The target was a phosphopantetheine-binding protein from Alphaproteobacteria.

Target sequence: MDTVAPRIAKYIEEQFLVIFGEDFDVDTNLFEAGIMDSFGYVQLLGFLQSEFQLTLEDDEFLTNVMSSLRRMAVAASAKLVQQQER

Starting minibinder: MKEEEIIEEFKKIDKKYYEEVKKLMKEKGLSVKEARKKLRKKEFKKQKKIAKEIFGDLSEEELDKIILYYVVKAVKEVFKEDKSGEFAKVFNQ

This is the structural model for those sequences.
């Protein structure tokens, strides 16, 4: 759980050429702050699925507002718990 | 407005953004990541503008949700239609 957010942050830094703590924090709206573009968001969703071995359904995942690192980490953590209970 | 029409509006933004990224890479000798970094806030402003025009004034959370929904739908369709791989060459680096 606590290791999810740092792994997502590292991906954002490397792919979008930004620095956690300088350009964004856990609550920054990544689109509005200009941290990522539309293609970057789709890449990030793919990263979440591959990195955490998640099965994500479009409707369920898209209905959550995943505009920040914190929200992405919470959503990914919740999915990991759900998958472990199956 | 029908969902398909809304998706087409977001796809137009995606395709124009792709052309702008290629142009900036060529003119400035930038990597794709550097060119995207310079242009991505402008892309979001266009997406936010069209979402507000279609759906009216919503809370920030509701607006983010709608924008993200159509962002994903539009990008996936652009890649699905990308028979030459031109979009993939730019955005899968």

All structures and effects described here are model-based predictions, and none was tested experimentally.

The first mutant, K65A, shortened a helix 3 lysine of the binder that lay against target V65. When it was modeled, the complex was about as stable as with the starting design, which remained the template, the best design so far. Alanine only grazed target F61 and V65, suggesting that the lysine contributed little.

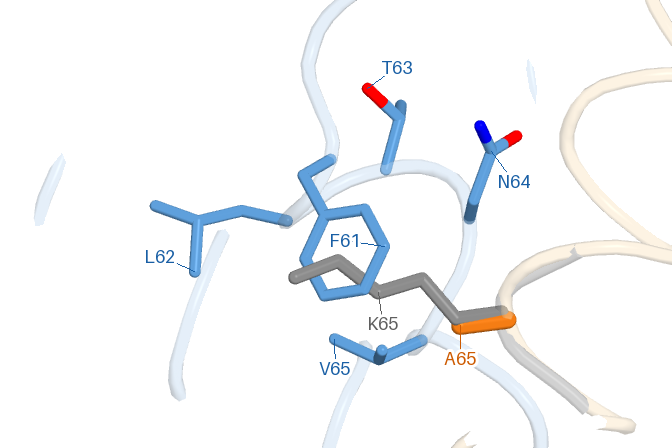
K65A near target F61 and V65, with the old side chain in gray, the new one in orange and target residues in blue. These views use one predicted model apiece and draw its polar contacts as dashes; only those that persist from model to model count as bonds in the text.

Y69W/Q93M replaced a helix 3 tyrosine resting on target L62 and a terminal glutamine that brushed target Q15. Relative to the template, the pair seemed to leave predicted complex formation unaffected. W69 kept the same partner, and M93 reached target F39, V42 and Q43, but this added nonpolar contact brought no evident benefit.

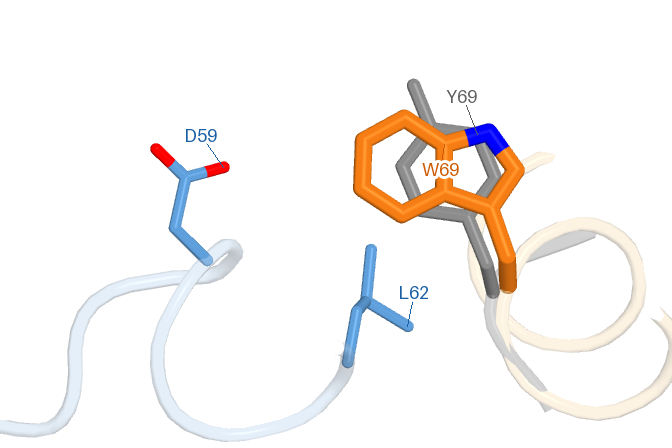
Y69W with target D59 and L62.

E60G removed a helix 3 carboxylate near the similarly charged target E32. With it installed, the mutant was predicted to be a roughly equivalent binder. Glycine hardly reached target E32, but binder D64 now lay near that acid, so the repulsion may simply have been relocated.

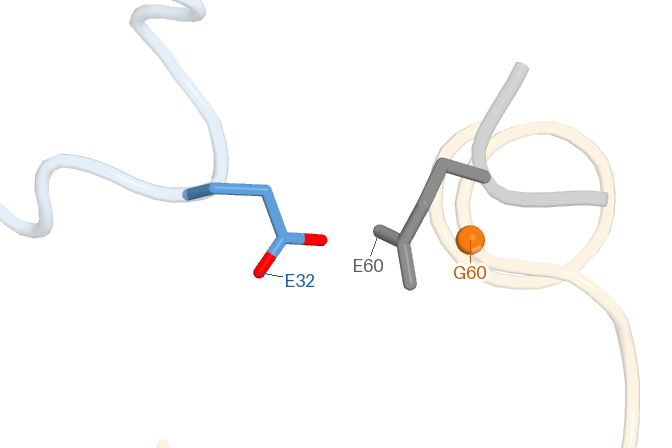
E60G with target E32.

K65T returned to the lysine lying against target V65. Computed binding was essentially unaffected. Threonine made only glancing contact with target T63 and N64, and the salt bridge from binder K76 to target D58 was lost. Position 65 again appeared tolerant.

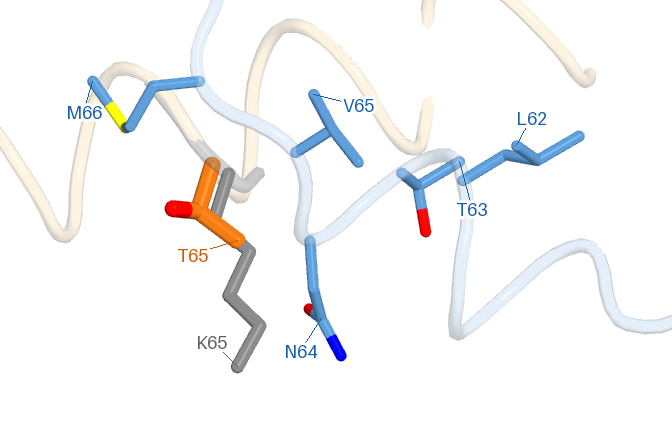
K65T with target T63, N64 and V65.

R36N/F87L changed a helix 2 arginine, which formed a salt bridge with target D37 and a hydrogen bond with target Q43, and a helix 4 phenylalanine touching target F39. Once both swaps were made, the predicted interaction was preserved. L87 still met target F39, while N36 merely rested against target D37, which also lost its hydrogen bond from binder Y17. These polar bonds were either dispensable or offset by the leucine.

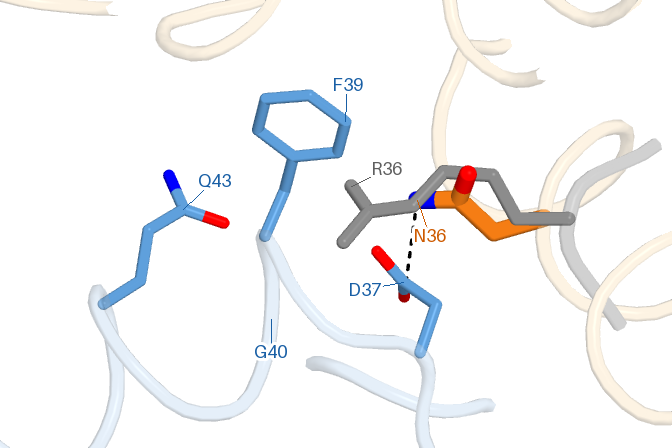
R36N with target D37 and Q43.

E60Q neutralized the glutamate near target E32. When it was modeled, the stability of the complex hardly changed. Glutamine hydrogen-bonded to target E32, but binder D64 again approached that acid, possibly canceling any gain.

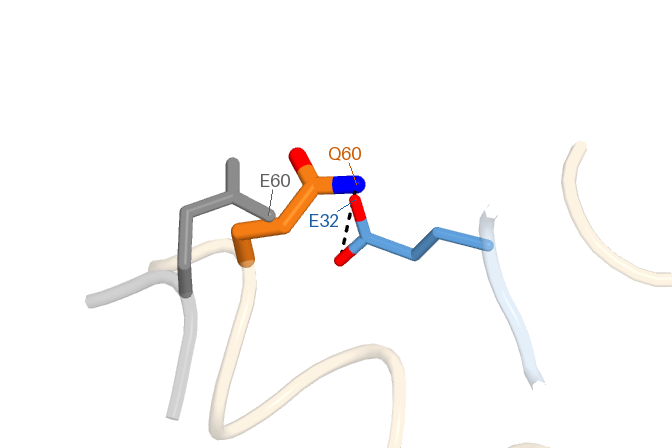
E60Q with target E32.

E34D/E43M altered two helix 2 glutamates, the first skimming target L17 and the second hydrogen-bonded to the side chain and backbone of target S38. The pair seemed to leave modeled complex formation about level with the template. D34 remained peripheral, and M43 lay against target D37, S38 and F39, perhaps compensating for the lost hydrogen bonds through packing.

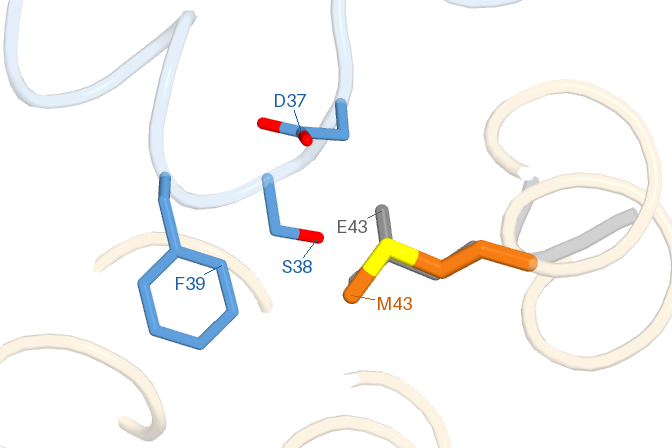
E43M with target D37, S38 and F39.

K37L/V75Y replaced a helix 2 lysine bonded to the backbone of target L17 and a helix 3 valine nestled against target S38, F39 and V42. With these installed, the mutant was predicted to be an inferior binder. L37 could not donate the hydrogen bond, and Y75 kept target F39 and V42 but lost S38. The missing bond or a poor fit of the bulky ring could have been responsible.

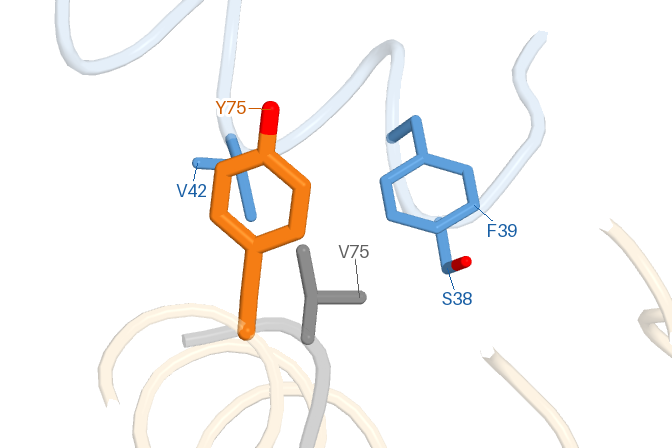
V75Y with target S38, F39 and V42.

F87I was examined next, at the phenylalanine touching target F39. Predicted binding was enhanced, and the mutant became the template. Isoleucine kept the contact, and binder V78 now also reached target F39. The compact, branched side chain may have let the binder close more snugly around that ring, a benefit not seen with leucine alongside R36N.

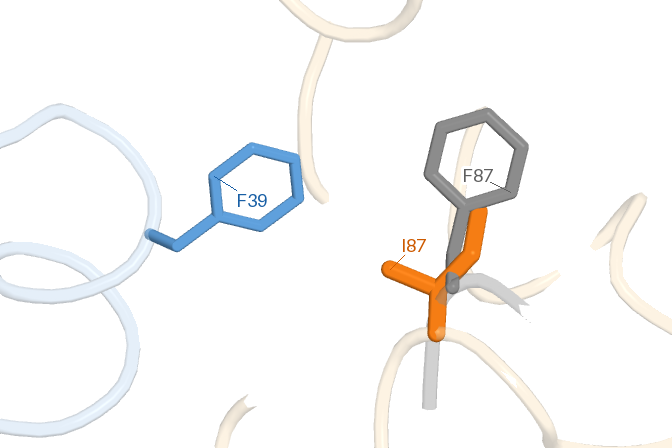
F87I with target F39.

K33M/F79L changed a helix 2 lysine, bonded to the backbone of target E14 and touching Q15 and L17, and a helix 3 phenylalanine against target F39. Once both were made, the modeled interaction was undermined. M33 met target F16 and L17 without the hydrogen bond, L79 scarcely reached target F39, and binder R36 lost its bond to target Q43. Either swap could have accounted for the decline.

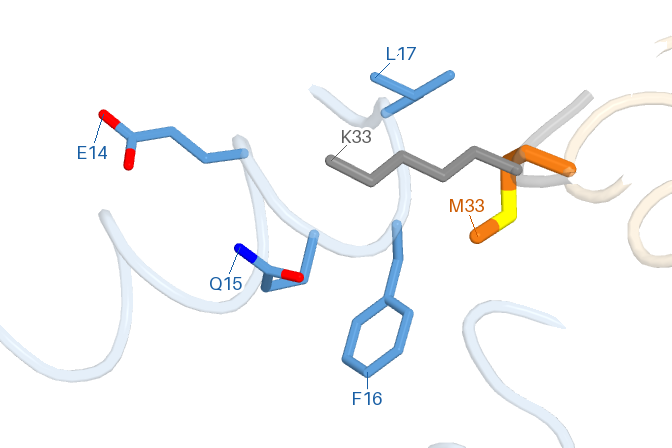
K33M with target E14, Q15, F16 and L17.

F44W/K65R altered a helix 2 phenylalanine against target F31 and E32, and the lysine that in this template touched target T63 and V65. When the pair was modeled, the complex was stabilized, and both swaps were carried forward. W44 retained its partners and added a hydrogen bond to target E32, while R65 touched target V65. The indole, which offers both a broad surface and an NH donor, was a plausible cause, although neither swap was tested alone.

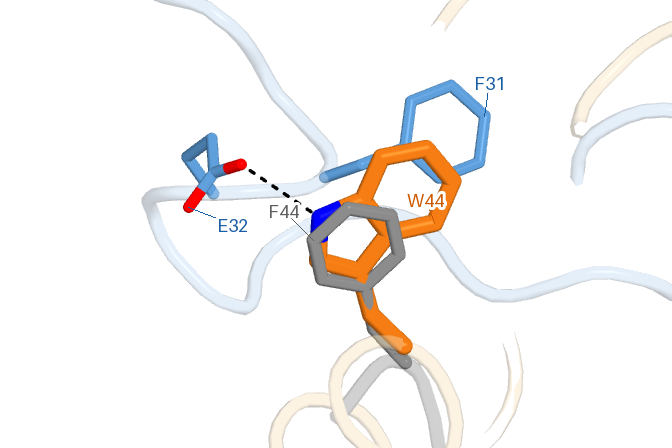
F44W with target F31 and E32.

E61V/F79P replaced a helix 3 glutamate salt-bridged to target R71 and the phenylalanine at position 79, against target F39. Relative to the template, the pair seemed to strongly disfavor complex formation in the model. V61 only brushed target V65 and R71, and neither P79 nor binder V78 held contact with target F39. Besides the lost charge pair and ring contact, proline may have distorted the helix.

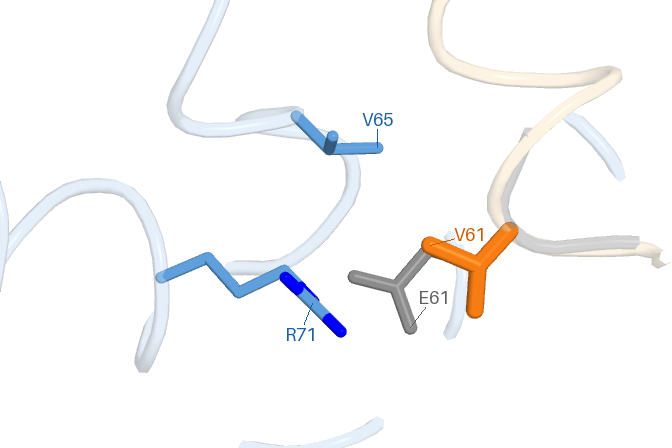
E61V with target V65 and R71.

R36D/K48Y changed two basic helix 2 residues, the arginine engaging target D37 and Q43 and a lysine salt-bridged to target E32. With these installed, the mutant was predicted to be a far inferior binder. D36 faced target D37 with the same charge, Y48 made no lasting contact, and hydrogen bonds from binder Y17, E43 and W44 disappeared. Since asparagine had been tolerated at position 36, charge repulsion, the loss of K48 or both probably mattered more than the absence of arginine.

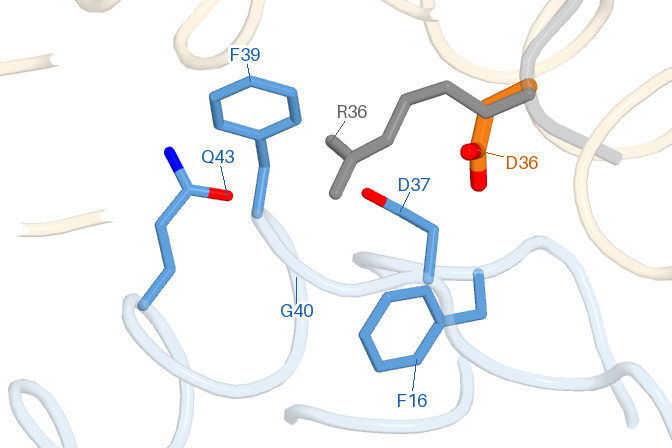
R36D with target D37 and Q43.

K37S/E61K altered the lysine bonded to the backbone of target L17 and the glutamate paired with target R71. Computed binding was diminished. S37 only grazed target G34, and K61 touched target V65 but brought a positive charge near target R71. The missing backbone bond and the reversed charge were both plausible causes.

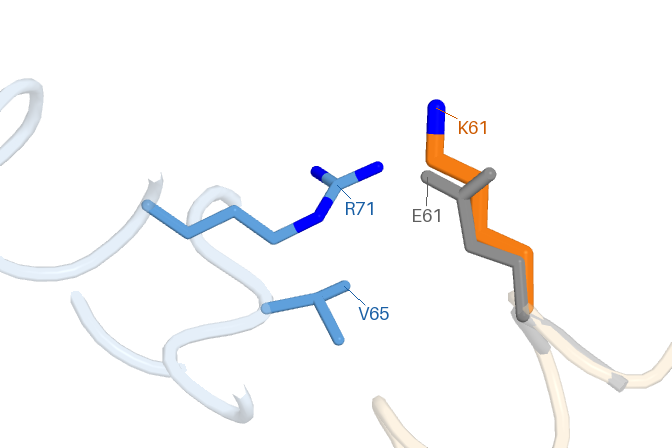
E61K with target V65 and R71.

D14A/R40A truncated a helix 1 aspartate against target F39 and a helix 2 arginine hydrogen-bonded to the backbone of target F16, G34 and I35. Once both were made, the predicted interaction was strengthened, and this mutant became the template. A14 still touched target F39 and A40 touched target G34, while binder Y18 gained contact with target F39 and binder E43 settled against target S38. Removing a charge beside the aromatic ring, or a bulky residue that was costly to bury, may have outweighed the lost bonds.

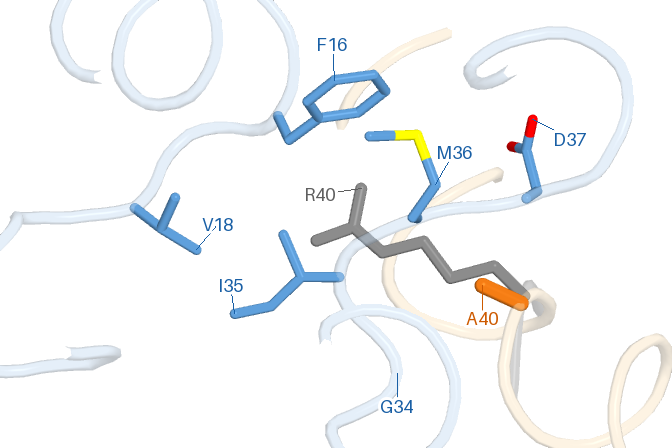
R40A with target F16, G34, I35 and D37.

R65H replaced the arginine resting on target V65. When it was modeled, the complex was about as stable as before, and arginine was retained. Histidine kept that contact and added a hydrogen bond to the backbone of target L62, without evident benefit at this tolerant position.

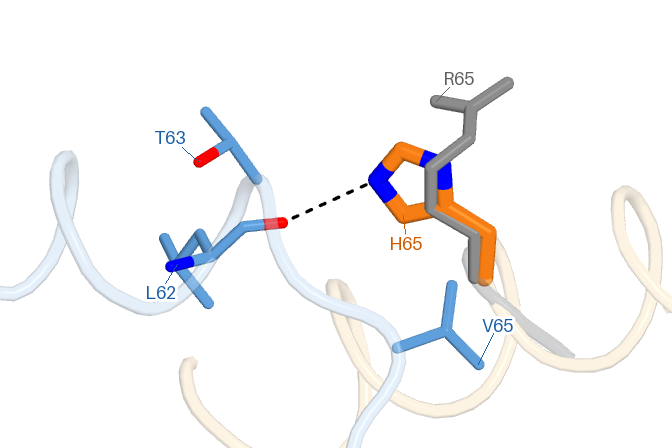
R65H with target L62 and V65.

Q47F/V78A changed a helix 2 glutamine, by then only skimming target S38, and the helix 3 valine touching target F39. Relative to the template, the pair seemed to leave predicted complex formation unaffected, and it was not adopted. F47 lay against target S38 while A78 lost contact, so the effects were either small or offsetting.

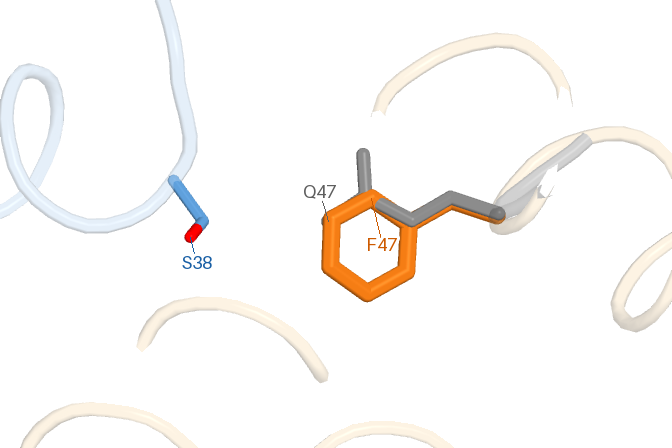
Q47F with target S38.

The best design thus carried D14A/R40A/F44W/K65R/F87I. It was predicted to bind far better than the starting design, with a confidently modeled interface.

Final sequence: MKEEEIIEEFKKIAKKYYEEVKKLMKEKGLSVKEARKKLAKKEWKKQKKIAKEIFGDLSEEELDRIILYYVVKAVKEVFKEDKSGEIAKVFNQ

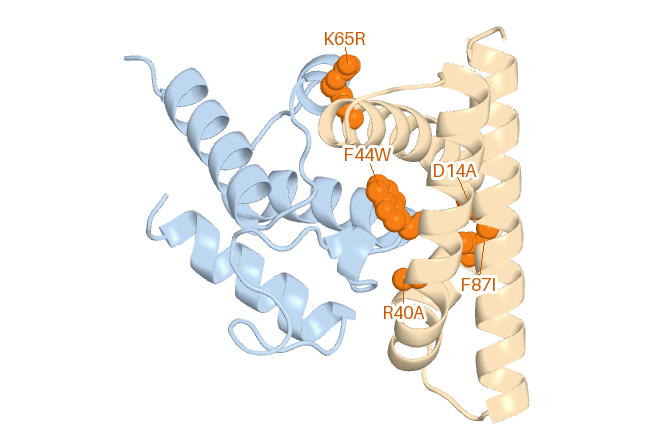
The final complex, with the target in pale blue, the binder in pale orange and side chains that differ from the start as orange spheres.

Overall, the predictions favored a close, largely nonpolar enclosure of target F39, formed by binder A14, Y17, Y18, V75, V78, F79, I87 and F91. Isoleucine in place of phenylalanine at position 87 was the only gain traced to a single swap. Binder L68, Y69, V71 and V72 extended the packing across target F31, S38, Y41, L45 and L62, although these positions were little explored. Paired swaps pointed to alanines at binder positions 14 and 40, and to a hydrogen-bonding aromatic at 44 for target F31 and E32.

Around this core, the predictions favored keeping binder K33 and K37 as donors to the target backbone, K48 opposite target E32, E61 opposite target R71, and a basic or neutral residue at 36 beside target D37. Binder positions 60 and 65 tolerated varied side chains. Changes to avoid, all inferred from double mutants, included an acid at 36, a lysine or valine at 61, tyrosine at 48 or 75, and leucine or especially proline at 79.